# Mutating a minibinder against a DUF2218 domain-containing protein

The starting design is a helical minibinder of 71 residues that finds no well-defined position on its target, a DUF2218 domain-containing protein from Phenylobacterium sp. All structures and binding effects here are computed rather than measured, and they may be mistaken.

Target sequence: MRSSSTIVTDHSHLYMAQLCHHFVDGAVAVLRDREGRIAFEAGEVYLRSSPVTLMILAQAPEPEALSVLEQTVEDQLRRLAEREPDLDVEWRRAPQPVDARP

Starting design: STYEKFSDKVEKLYGYVEENPTDPNIAKIIFEKFDEAYKLYKEKKISKKEYKDLIFKILEIKFYYEESKNQ

Each step makes one mutation in the reference, meaning the best design so far, and compares the two.

## Step 1: Y51L

Tyr51, in the binder's third helix, has no assignable partners while the binder's position is unsettled. The Y51L substitution is predicted to reduce affinity for the target. The leucine variant has no clear placement either, so contacts cannot explain the loss. The starting design remains the reference.

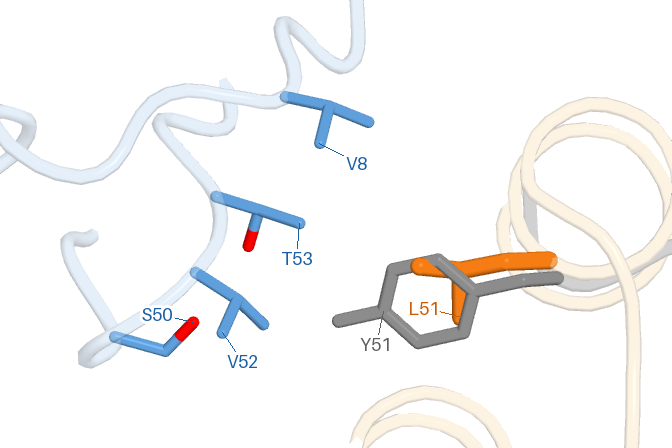
Y51L, with the old side chain in gray, the new one in orange, and target residues Val8, Ser50, Val52 and Thr53 in blue. The close-ups each come from a single predicted structure, whose polar contacts are dashed; some don't hold up in repeat predictions, and the text doesn't count them.

## Step 2: F31P

Phe31, in the binder's second helix, likewise has no reliable contacts. In the F31P variant, predicted recognition of the target is about equal to that of the reference. Proline removes the aromatic ring and restricts the backbone, but it makes no lasting contact with the target. The mutation is not kept.

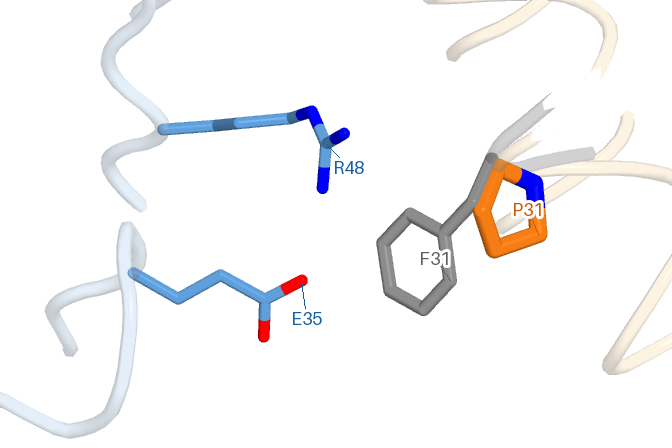
F31P, with target residues Glu35 and Arg48.

## Step 3: D53E

Asp53, in the binder's third helix, also lacks a defined partner at this stage. The binder carrying D53E is expected to underperform the reference in binding the target. Glutamate keeps the charge and adds a methylene group, but the complex stays ill defined and offers no explanation. Asp53 stays.

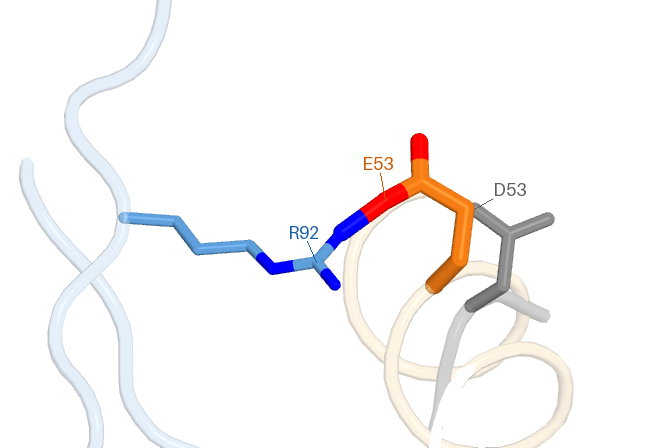
D53E, with target residue Arg92.

## Step 4: F31D

This mutation puts a small acid in place of the binder's Phe31, which has no established contacts. Relative to the reference, F31D is predicted to bind far better.

The binder now takes up a defined position against the target's strands, and its Asp31 forms a salt bridge with target Arg48. Since proline brings no gain here, the benefit probably comes from the charge pair more than from removing the ring. F31D is carried forward in the new reference.

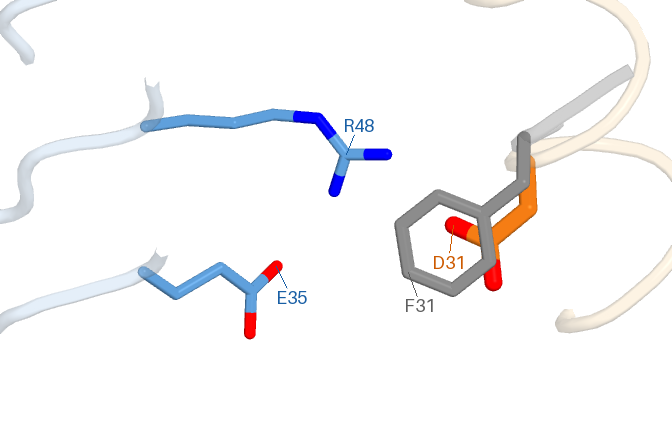
F31D, with target residues Glu35 and Arg48.

## Step 5: F63Y

Phe63, in the binder's third helix, rests against target Arg2, Tyr46 and Leu57. Once F63Y is in the sequence, computed affinity is lower.

Tyrosine keeps target Arg2 and Leu57 but trades Tyr46 for Gln59. Binder Glu66 and Glu67 lose their salt bridges to target Arg37 and Arg2, and binder Tyr41 leaves target Val52. Making room for the hydroxyl may shift the binder enough to disturb these pairs. Phe63 is retained.

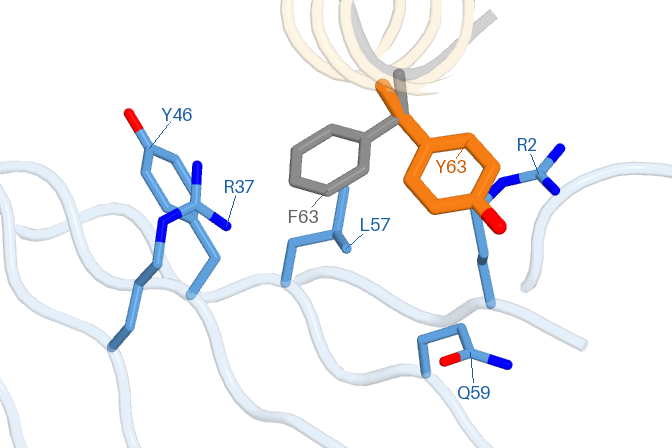
F63Y, with target residues Arg2, Arg37, Tyr46, Leu57 and Gln59.

## Step 6: Y3S

Tyr3 lies in the binder's first helix and has no consistent contact with the target. Y3S weakens predicted binding. Serine has no regular partner either, so the interface does not account for the result, although losing a large side chain could affect the binder's own fold. The mutation is dropped.

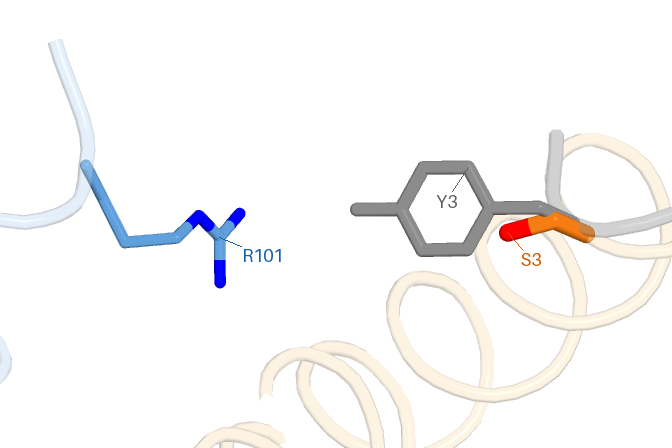
Y3S, with target residue Arg101.

## Step 7: Y41S

Tyr41, in the binder's second helix, leans on target Val52. The Y41S substitution is predicted to reduce affinity sharply. The variant no longer has a dependable position on the target. Serine keeps a hydroxyl but lacks the ring's reach and nonpolar surface, which are probably needed to cover the valine. Tyr41 stays.

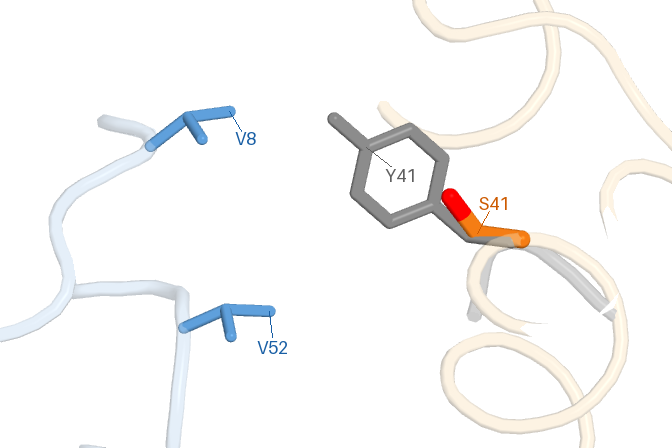
Y41S, with target residues Val8 and Val52.

## Step 8: K42V

The next binder residue, Lys42, makes no persistent contact with the target. In the K42V variant, modelled recognition of the target is improved over the reference.

Val42 sits against target Val52. A compact hydrophobic side chain probably suits this nonpolar spot better than a flexible, charged one, and it extends the patch that binder Tyr41 provides. K42V joins F31D in the reference.

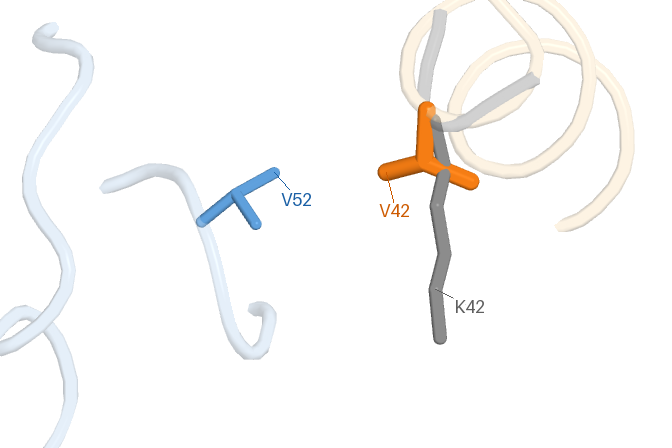
K42V, with target residue Val52.

## Step 9: F34G

Phe34, in the binder's second helix, lies against target Arg48 and Met55. The binder carrying F34G is predicted to fall far short of the reference in binding. No clear docking arrangement remains. Glycine removes the side chain that covers these residues and also tends to destabilize helices, so both effects may contribute. The reference is unchanged.

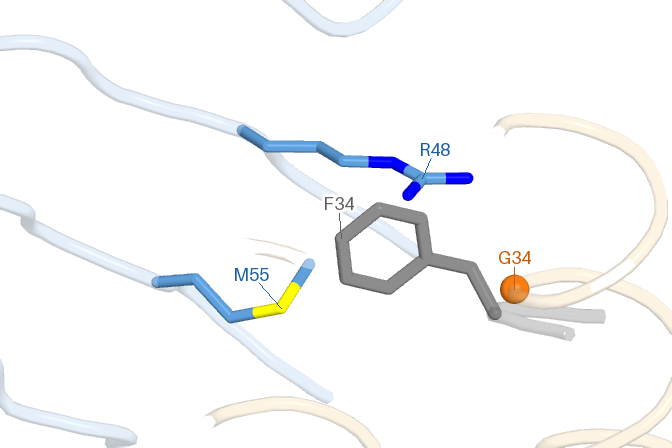
F34G, with target residues Arg48 and Met55.

## Step 10: E66D

Glu66, late in the binder's third helix, forms a salt bridge with target Arg37. Relative to the reference, E66D is expected to bind about the same.

The shorter acid keeps the bridge, which probably explains the tolerance. Elsewhere, binder Phe63 exchanges target Tyr46 for Gln59, binder Phe56 loses target Arg93, and binder Lys62 is no longer near the like charge of target Arg48. These shifts may offset one another. Glu66 is kept.

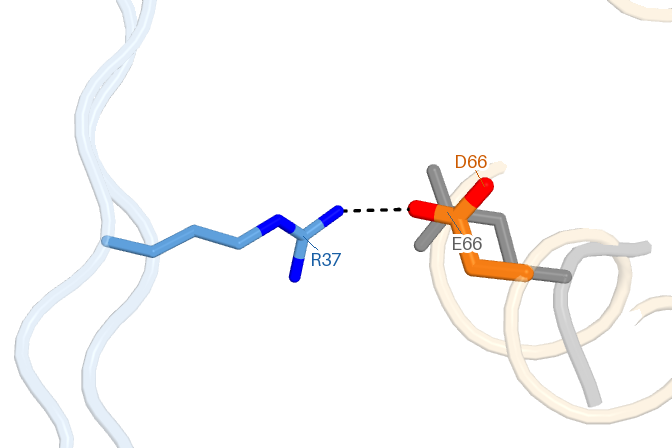
E66D, with target residue Arg37.

## Step 11: F34N

Here a polar amide replaces the binder's Phe34, the ring that covers target Arg48 and Met55. With F34N in the sequence, predicted affinity is much lower. As with glycine, the binder loses its settled position. Together the two variants suggest that this site needs a large nonpolar surface, though asparagine is also a poor helix former. Phe34 stays.

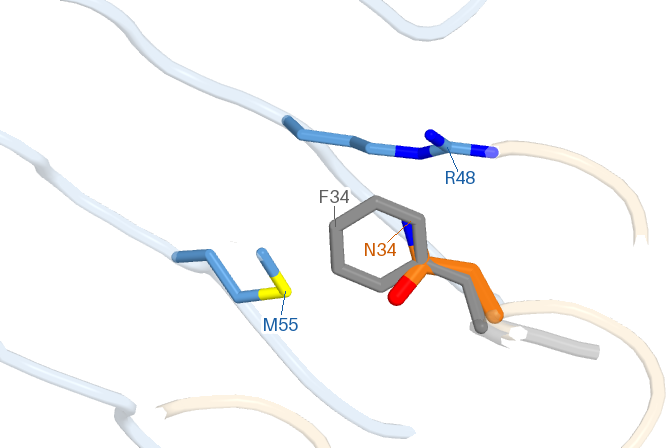
F34N, with target residues Arg48 and Met55.

## Step 12: Y51L

The mutation from step 1 returns in a reference where binder Tyr51 lies against target Thr53 and hydrogen bonds to it. Y51L greatly weakens modelled binding.

Leucine only grazes Thr53 and cannot supply the hydrogen bond, which is the likely cause. Binder Tyr41 also picks up target Val8, while binder Phe56 loses target Arg93. The mutation is again left out.

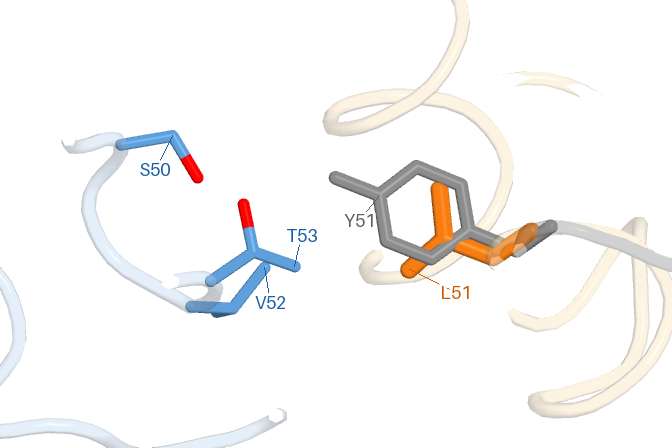
Y51L, with target residues Ser50, Val52 and Thr53.

## Step 13: E67R

Glu67, near the end of the binder's third helix, forms a salt bridge with target Arg2. The E67R substitution is predicted to reduce affinity by a wide margin. Arg67 finds no stable partner on the target. Reversing the charge removes the bridge and probably adds repulsion from an arginine-rich surface. Glu67 is retained.

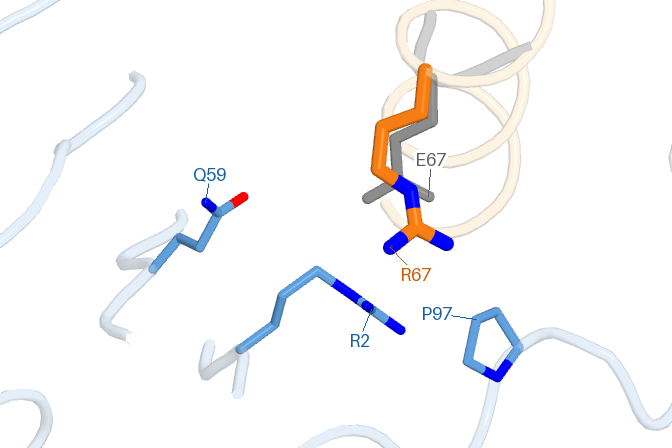
E67R, with target residues Arg2, Gln59 and Pro97.

## Step 14: Y38E

Tyr38, in the binder's second helix, covers target Ser50, Pro51 and Val52, where a strand runs into a loop. In the Y38E variant, predicted recognition of the target is greatly improved over the reference.

Glu38 still touches target Val52 and now hydrogen bonds to its backbone and to Ser50. Binder Tyr41 also gains contact with target Val8. Loops often leave backbone amides exposed, and a carboxylate that accepts hydrogen bonds there probably anchors the helix more precisely than the ring does. Y38E enters the reference alongside F31D and K42V.

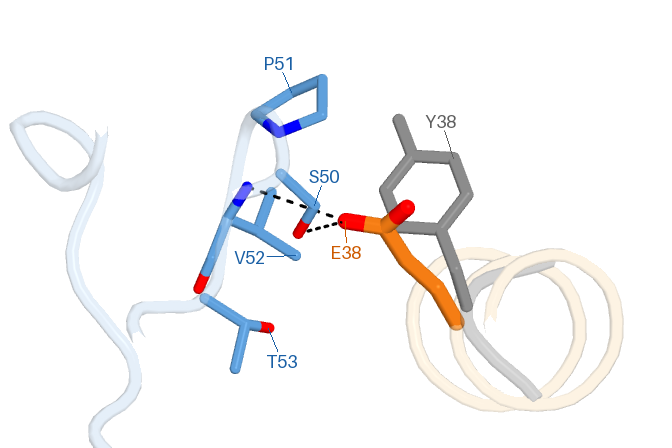
Y38E, with target residues Ser50, Pro51, Val52 and Thr53.

## Step 15: Y51R

Binder Tyr51 still rests on target Thr53 and shares a hydrogen bond with it. The binder carrying Y51R is expected to underperform the reference severely. Its placement on the target becomes uncertain. Arginine can donate hydrogen bonds, but it is flexible and brings positive charge to an already basic face. Taken with the leucine result, this suggests a preference for a rigid ring bearing a hydroxyl. Tyr51 stays.

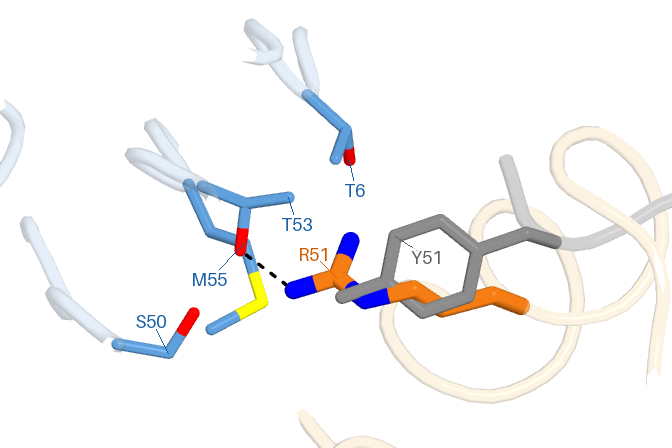
Y51R, with target residues Thr6, Ser50, Thr53 and Met55.

## Step 16: S68L

Ser68, near the binder's C terminus, has no regular partner on the target. S68L has essentially no effect on computed binding. Leucine does not engage the target either, so its extra hydrophobic surface probably goes unused. The mutation is not carried forward.

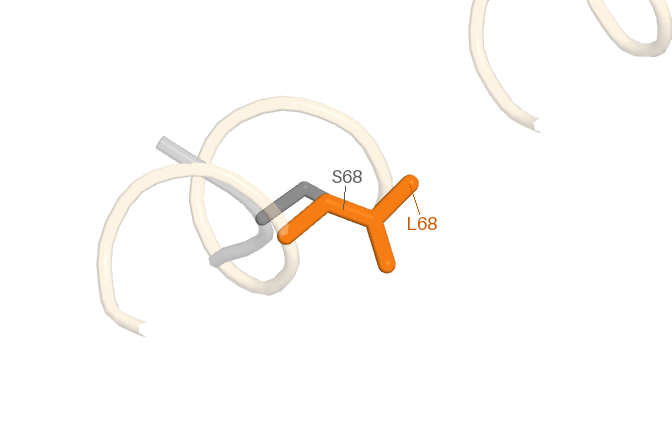
S68L, with no target residue near enough to be drawn.

## The final design and what the target favors

The best design is the reference from step 14. It carries F31D, Y38E and K42V, all in the second helix, and is predicted to bind far better than the start, with a well-defined interface.

Final design: STYEKFSDKVEKLYGYVEENPTDPNIAKIIDEKFDEAEKLYVEKKISKKEYKDLIFKILEIKFYYEESKNQ

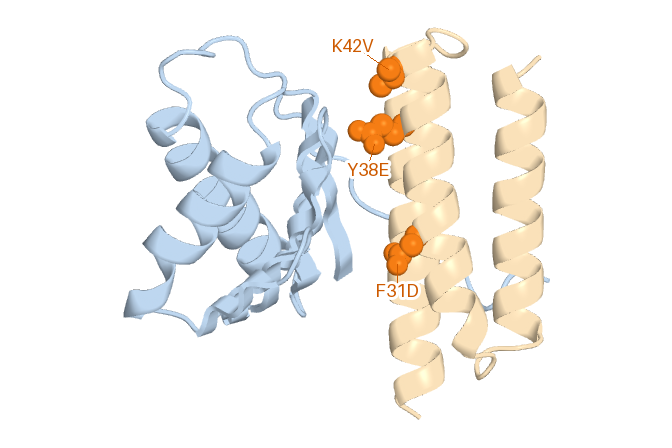
The whole final complex, with the target in pale blue, the binder in pale orange, and the side chains that differ from the start as orange spheres.

The predictions favor a binder that lays two helices across the target's strands and adjoining loops, with large side chains doing the packing. They prefer phenylalanine at binder position 34, against target Arg48 and Met55, and at 63, against target Arg2, Tyr46 and Leu57. Tyrosine suits position 51, beside target Thr53, and position 41, which now rests on target Val8. Binder Ile55, Phe56 and Leu59 add further packing but are untested.

Around this core, the predictions favor acids facing the target's arginines. Binder Asp31 pairs with target Arg48, binder Glu67 with target Arg2, and either acid at position 66 with target Arg37. The untested binder residues Asp35, Asp53 and Glu60 follow the same pattern with target Arg34, Arg92 and Arg2. At the target's Ser50 to Val52 segment, the preferred partners are a hydrogen-bonding glutamate at 38 and a small hydrophobic residue at 42.

The predictions argue against replacing the rings at binder positions 34, 41 and 51 with the nonaromatic side chains tried, adding a hydroxyl at 63, or placing a positive charge at 67.